# A minibinder against a Caenorhabditis brenneri T20D4.11-like domain-containing protein

Target sequence: MLRPFIIFLIYCFFSDSAPLNASGLFGPNCESEEEHSKIVKCTTLLLDYNKKFDILNATDIELNNTKLTGFITLCKETMSCLEPTCFSKTMKDGIYMSCLYAEFKNTDFSNCINKISKEKPDLSSYNCLEPEDYANGHIETAALESKPECLKIVLEGFCGEQATANFDENVSKLLGASRLAMEIVPRLNGSSN

Starting binder: MKKKKLTKSQRKALKKLALYLAFYLAGQPAAILEFVGNKEGYDKALEARERIKKEIEEFEKEN

Predicted starting complex, target first:
Amino acid sequence: MLRPFIIFLIYCFFSDSAPLNASGLFGPNCESEEEHSKIVKCTTLLLDYNKKFDILNATDIELNNTKLTGFITLCKETMSCLEPTCFSKTMKDGIYMSCLYAEFKNTDFSNCINKISKEKPDLSSYNCLEPEDYANGHIETAALESKPECLKIVLEGFCGEQATANFDENVSKLLGASRLAMEIVPRLNGSSN
Amino acid sequence: MKKKKLTKSQRKALKKLALYLAFYLAGQPAAILEFVGNKEGYDKALEARERIKKEIEEFEKEN
């Protein structure tokens, strides 16, 4: 789903004295003009980011697709701009999570995982795997960490040797993004803290 | 020099920015959690997104 351009957040009318901390996106120091000025410097990057993040939802992206590599660059620039601002840890973690995931998606590794998940091949022939390591063709992330040599054999068998290039790095990016996703969701909900 | 506080117009602009960024941000955890097969996390991410959408709707009614 593409959000239509809510780019025109530049102008607002009267607001009540309600706190700025909508869904935990701001830290406690965002009420000053100085801090507001730092955020304003990032507006163009944030608007561009919002227009382009849908590339992360694509399922069959060729390696080094220019939209994906452009988003990776944009994402890192956006993080750099936000770092000195009063945005909360949740906001900064969310952008970082997206950067990790974008880099992960630009790999033969991720395309192979996606292929296996779609095709749901019978993995029971691999003696180094147990049934709990995969379900309905979905390789558990815990197995990627605990059985790297086994999963390399599986991935190479389905997708070739390029699928396991930089295996440890790519697993780290996927797990990092997944962990951040799990941490961010309750913070965005504003539930109890 | 004194630290200047935000005007009412500036506060409203920041709140709007924050709500829409939260809405977009919530969709990204959902995509990741779906990819790794975490159904419970995915459902919770969609719930967060819906709650933020309602908050945006309330904000737009007031402003």

The site is a largely hydrophobic surface formed by several target helices, bordered by loops near the target's N-terminus. The 63-residue binder lays its first helix along this surface, while its opening loop sits beside target Glu31 to Glu33 and its second helix reaches target Asn189. All structures and effects here come from computer modelling: they are plausible, but no experiment has checked them.

Each mutant is compared with the working design, the best so far. Swaps are always in the binder, and target residues are labelled as such.

## The ends of helix 1 and the helix 2 flank

F35L + A48I changes Phe35, which rests against target Tyr101, Phe104, Ile113 and Leu174, and Ala48, beside target Asn189. Predicted affinity decreases. Ile48 adds target Val185 and Leu188, but Leu35 touches only target Phe104 and Asn114. Leucine may fill this hydrophobic pocket less well than a ring, though the swaps are not separated.

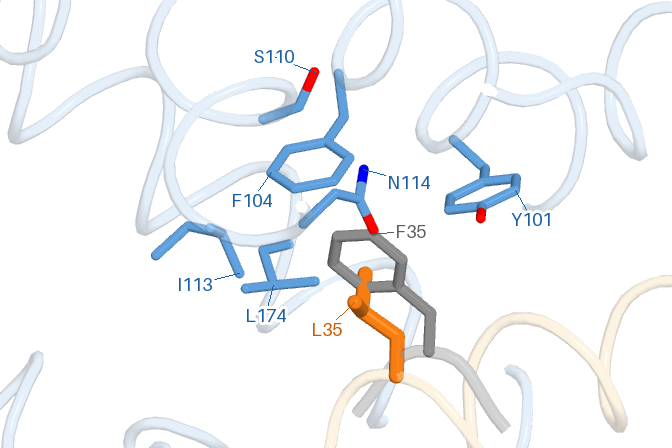
F35L near target Tyr101, Phe104, Ile113 and Leu174, with the old side chain gray, the new one orange and target residues blue. The close-ups each come from a single predicted structure, whose polar contacts are dashed; the text goes by what most predictions agree on, which may be fewer bonds.

In R49H + I52L, Arg49 has no lasting target contact and Ile52 only grazes target Leu188. Predicted affinity holds steady. The replacements remain just as peripheral, which probably explains the indifference.

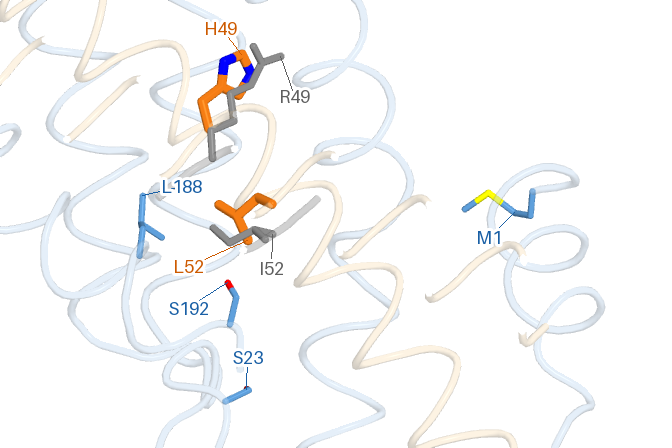
R49H + I52L near target Ser23, Leu188 and Ser192.

K16M + F23D replaces Lys16, lying against target Leu9 and Cys12, and Phe23, which has no regular partner. Predicted affinity is essentially unchanged. Neither new residue engages the target, suggesting that the lysine's contacts are dispensable.

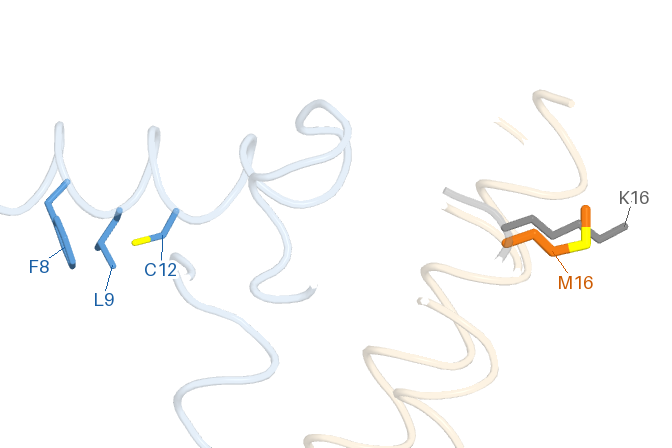
K16M beside target Phe8, Leu9 and Cys12.

K12E + Y20R + V36L + E55H alters Lys12, on target Cys12 to Phe14, and Val36, on target Thr141 and Leu174; Tyr20 and Glu55 make little or no contact. Predicted affinity decreases. Leu36 adds target Ser178 and a backbone hydrogen bond to target His138, but Glu12 loses the lysine's packing and sits near target Asp16. Repulsion between these acids is a possible cause.

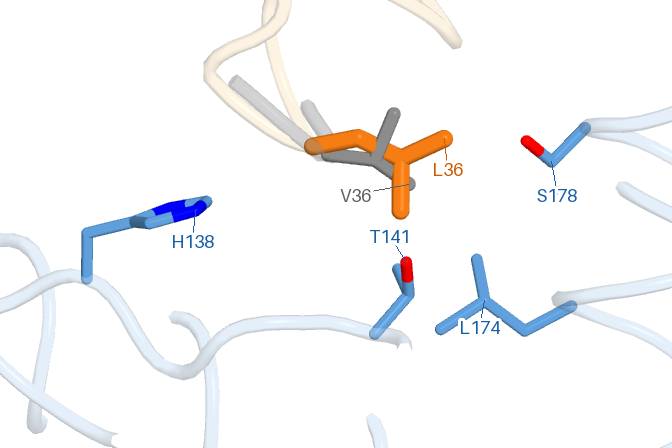
V36L among target His138, Thr141, Leu174 and Ser178.

## The middle of the site and its margins

Q28H + A48T changes Gln28, which touches target Phe53 and hydrogen-bonds to target Ser98, and Ala48, against target Asn189. Predicted affinity increases, and this becomes the working design. His28 keeps the bond to target Ser98, bonds to target Tyr49 and the Phe53 backbone, and reaches target Leu56. Thr48 bonds to target Asn189 and touches target Leu188. Both side chains combine packing with hydrogen bonding, so either could be responsible.

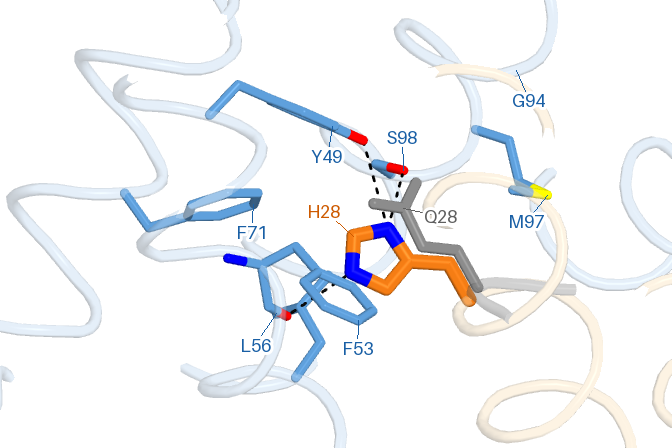
Q28H among target Tyr49, Phe53, Leu56 and Ser98.

E55L replaces a helix 2 glutamate with no stable partner. There is no clear change in predicted affinity. Leu55 meets target Ile10, but this loop contact seems to add little.

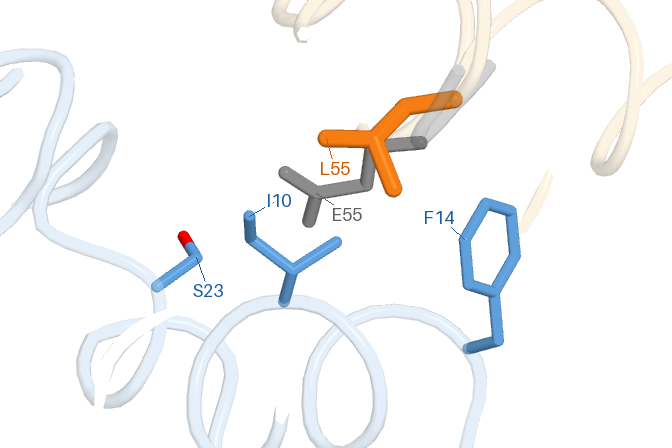
E55L near target Ile10, Phe14 and Ser23.

A18K lengthens Ala18, which nestles against target Leu25 and Phe26. Predicted affinity decreases. Lys18 also reaches target Ala22, but the binder shifts, and its Gln10, Arg11 and Leu14 lose contacts. A long, charged side chain probably cannot fit this close hydrophobic spot.

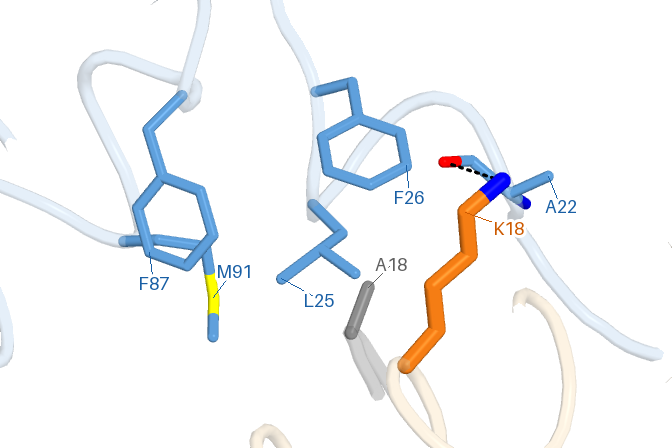
A18K against target Ala22, Leu25 and Phe26.

Q10Y + F35I changes Gln10, on target His36, and Phe35, now on target Phe104, Ile113 and Leu174. Predicted affinity decreases sharply. Tyr10 adds target Val40 and a bond to the target His36 backbone, but Ile35 touches only target Tyr101, and the opening loop loses its hold on target Glu33 and Glu34. A second loss with an aliphatic residue at 35 points toward the ring's value, although Tyr10 may share the blame.

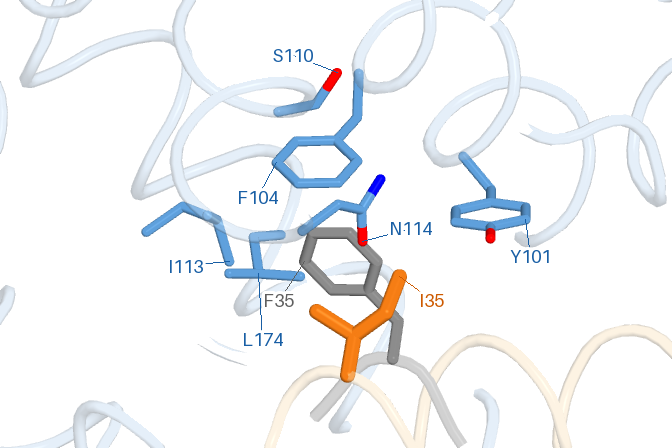
F35I near target Tyr101, Phe104, Ile113 and Leu174.

In L17I + K44R + R51N + F59E, Leu17 touches target Leu46, Lys44 grazes target Val185, Arg51 bonds to target Asn189 and the Leu188 backbone, and Phe59 has no steady partner. Predicted affinity stays level. Ile17 moves to target Ile39 and Asn51 still bonds to target Asn189, so comparable contacts seem to substitute.

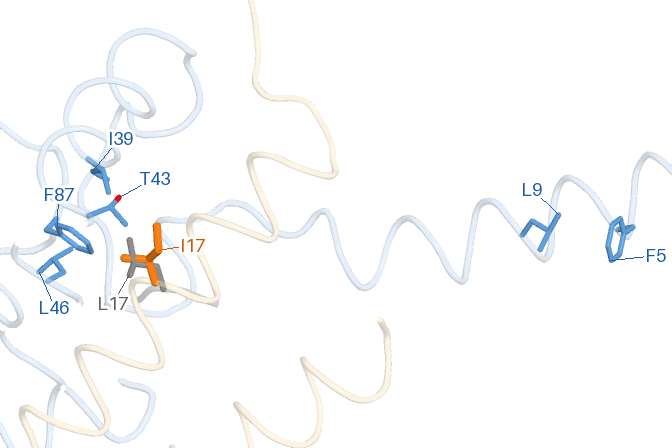
L17I near target Ile39, Thr43 and Leu46.

K5W + A22W puts tryptophans in place of Lys5, which skims target Glu31 to Glu33, and Ala22, against target Met91. Predicted affinity decreases. Trp5 finds no partner, while Trp22 spreads over target Ser23 to Leu25, Thr90, Met91 and Leu188. The binder shifts and its opening loop loses target Glu33 and Glu34, suggesting that the added bulk displaces it.

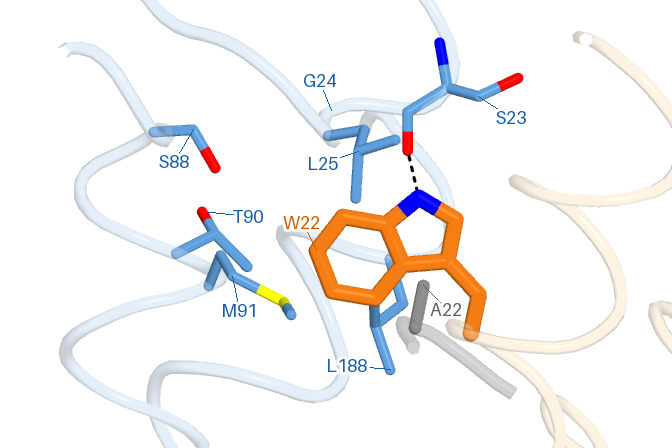
A22W near target Ser23, Leu25, Met91 and Leu188.

Y24P replaces Tyr24, which lies on target Asn50 and Phe53. Predicted affinity increases, and the proline is carried forward. Pro24 keeps both partners and adds target Tyr49; binder Lys15 and Leu17 gain packing, while some other contacts lapse. Proline usually disturbs a helix, but here its compact ring may allow closer seating.

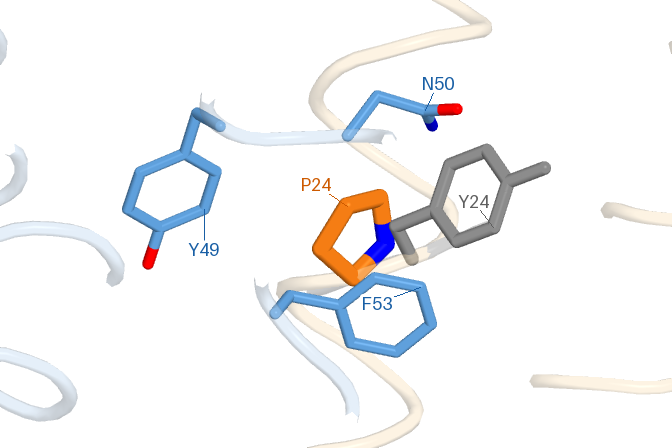
Y24P beside target Tyr49, Asn50 and Phe53.

## The target's C-terminal helix and N-terminal loops

K44F changes a lysine that only brushes target Val185. Predicted affinity hardly moves. Phe44 covers target Val185 and Pro186, but extra packing at this edge apparently matters little.

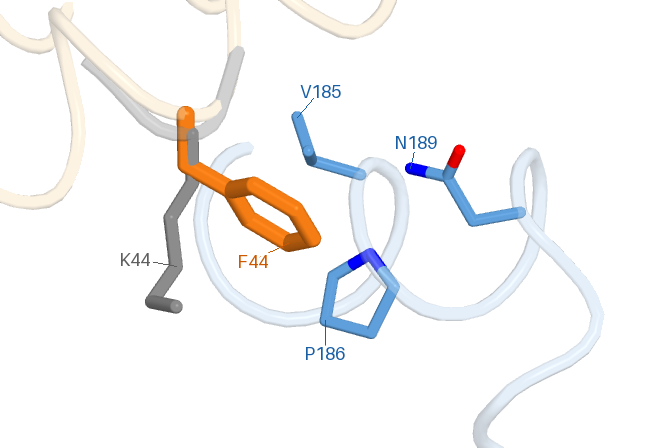
K44F near target Val185, Pro186 and Asn189.

R11L + A18D + L33V + R51L includes Arg11, which forms a salt bridge with target Glu31, bonds to the target Ala18 backbone and touches target Leu20. Binder Ala18 rests on target Leu25 and Phe26, Leu33 on target Ala181 and Met182, and Arg51 bonds to target Asn189. Predicted affinity decreases steeply. The model finds no reliable placement, so new contacts cannot be read. Burying an acid at 18 and losing the salt bridge are both plausible causes.

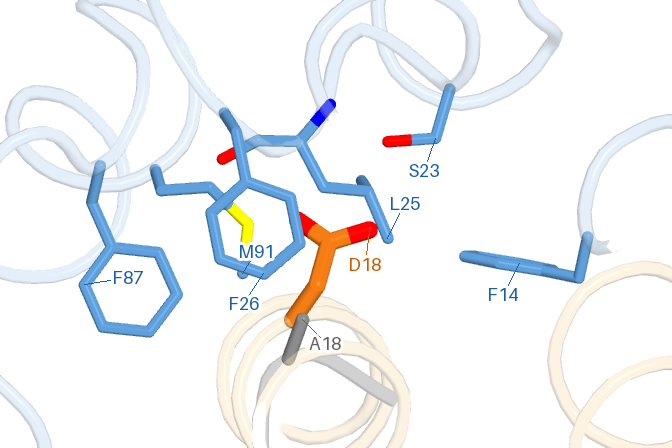
A18D, laid onto the earlier design's pose, near target Leu25, Phe26 and Met91.

K5S + Y20R + L33F + R51E changes the marginal Lys5; Tyr20, now touching target Leu47 and bonding through backbone to target Asn50; Leu33, on target Ala181 and Met182; and Arg51, bonded to target Asn189. Predicted affinity remains similar. Phe33 keeps the leucine's partners and Arg20 the backbone bond, while Glu51 loses its bond. These positions seem tolerant, unless the effects cancel.

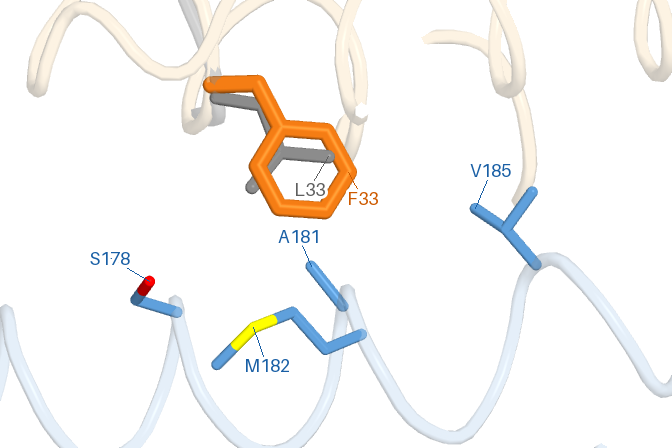
L33F near target Ala181, Met182 and Val185.

A13E + K15I + L33F + V36L alters Ala13, without a steady contact; Lys15, on target Phe14 and Leu20; Leu33, on target Ala181 and Met182; and Val36, by target His138, Thr141 and Leu174. Predicted affinity increases, and all four swaps join the working design. Glu13 hydrogen-bonds to target His36 and touches target Val40. Ile15 keeps target Leu20, Phe33 the same pair, and Leu36 only target Leu174. The new polar contact is a reasonable explanation, but no swap is isolated, and L33F and V36L have each appeared in a mutant that brought no gain.

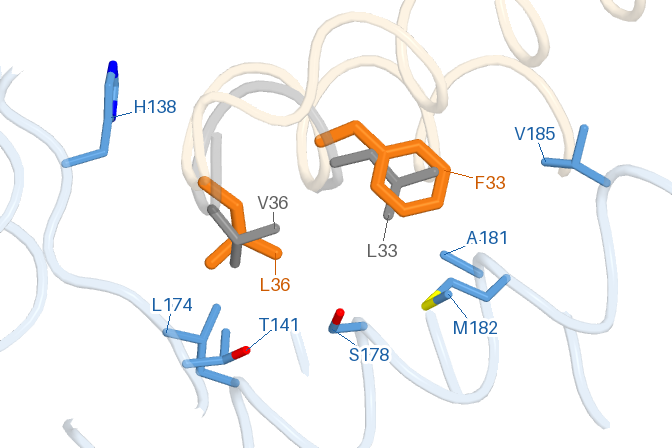
L33F and V36L near target Leu174, Ala181 and Met182.

K3E reverses the charge of Lys3, which lies on target Ser32. Predicted affinity is about the same. Glu3 only skims that serine, and this exposed position seems insensitive despite nearby target acids.

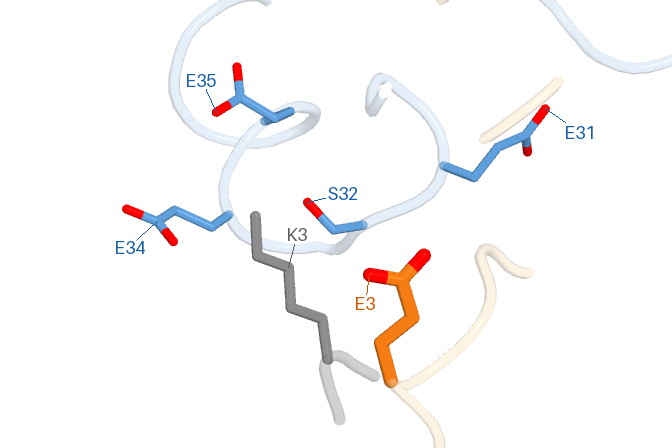
K3E near target Glu31, Ser32 and Glu34.

## The contact face of helix 1

H28L + F33Y replaces His28, which packs among target Tyr49, Phe53, Leu56 and Phe71 and bonds to target Ser98 and the Phe53 backbone, and Phe33, on target Ala181 and Met182. Predicted affinity decreases. Tyr33 adds a bond to the target Met182 backbone. Leu28 still packs, now reaching target Met97 and Tyr101, but its side chain cannot hydrogen-bond, which is the likelier cost.

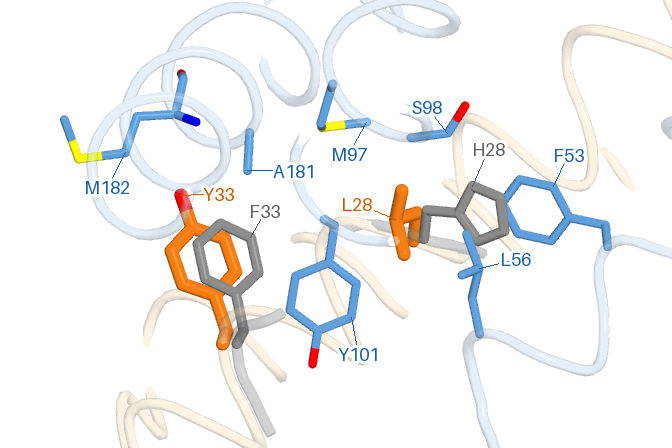
H28L + F33Y near target Phe53, Ser98, Ala181 and Met182.

In K5N + L14R + I32T + R51H, Leu14 sits against target Phe26, His36 and Ile39, and Ile32 against target Met97, Tyr101, Ala177 and Ser178. Lys5 is marginal, and Arg51 touches target Ile10 and Asn189. The decrease in predicted affinity is large. Arg14 forms a salt bridge with target Glu31 but leaves target His36 and Ile39, Thr32 loses target Met97, and His51 disengages. Making two well-packed hydrophobic positions polar probably outweighs the new bridge.

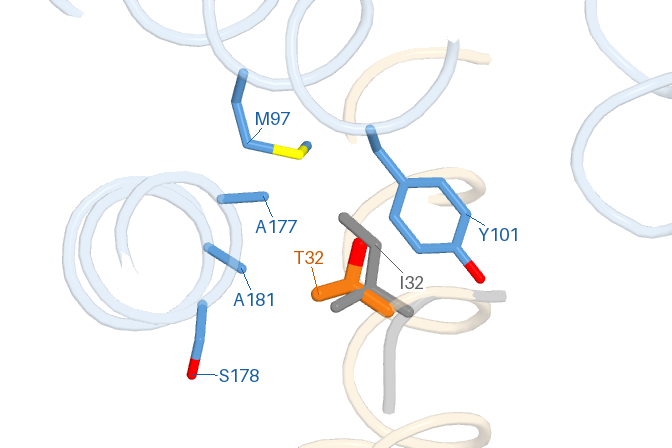
I32T among target Met97, Tyr101, Ala177 and Ser178.

## What the target wants

The best design carries A13E + K15I + Y24P + Q28H + L33F + V36L + A48T. Its predicted affinity is far above the starting binder's, and its interface is modelled with confidence.

Final binder: MKKKKLTKSQRKELIKLALYLAFPLAGHPAAIFEFLGNKEGYDKALETRERIKKEIEEFEKEN

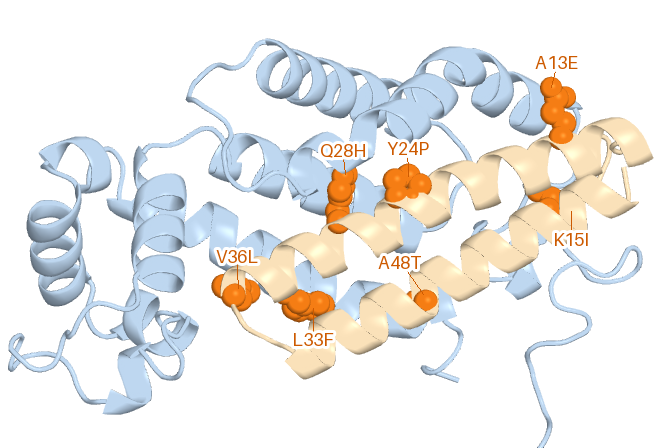
The final complex, with the target pale blue, the binder pale orange and side chains that differ from the start as orange spheres.

The predictions favor a first helix with a closely fitted hydrophobic face: binder Leu14 by target Phe26 and Ile39, Ile32 by target Met97 and Tyr101, and aromatic Phe35 by target Phe104 and Ile113. Binder positions 18 and 22 appear to need small side chains, and proline outperforms tyrosine at 24. Of these, only 18 and 24 are tested alone.

Polar groups are favored where they have a partner: binder His28 with target Ser98, Glu13 with target His36, Thr48 beside target Asn189, and Arg11 with target Glu31. The opening loop's side chains and much of helix 2 look more forgiving.

The models argue against charge at binder position 18, bulk at 22, polar replacements at 14 and 32, and aliphatic ones at 28 and 35. Extra contacts offer little when they lie at the rim or push the helix out of place.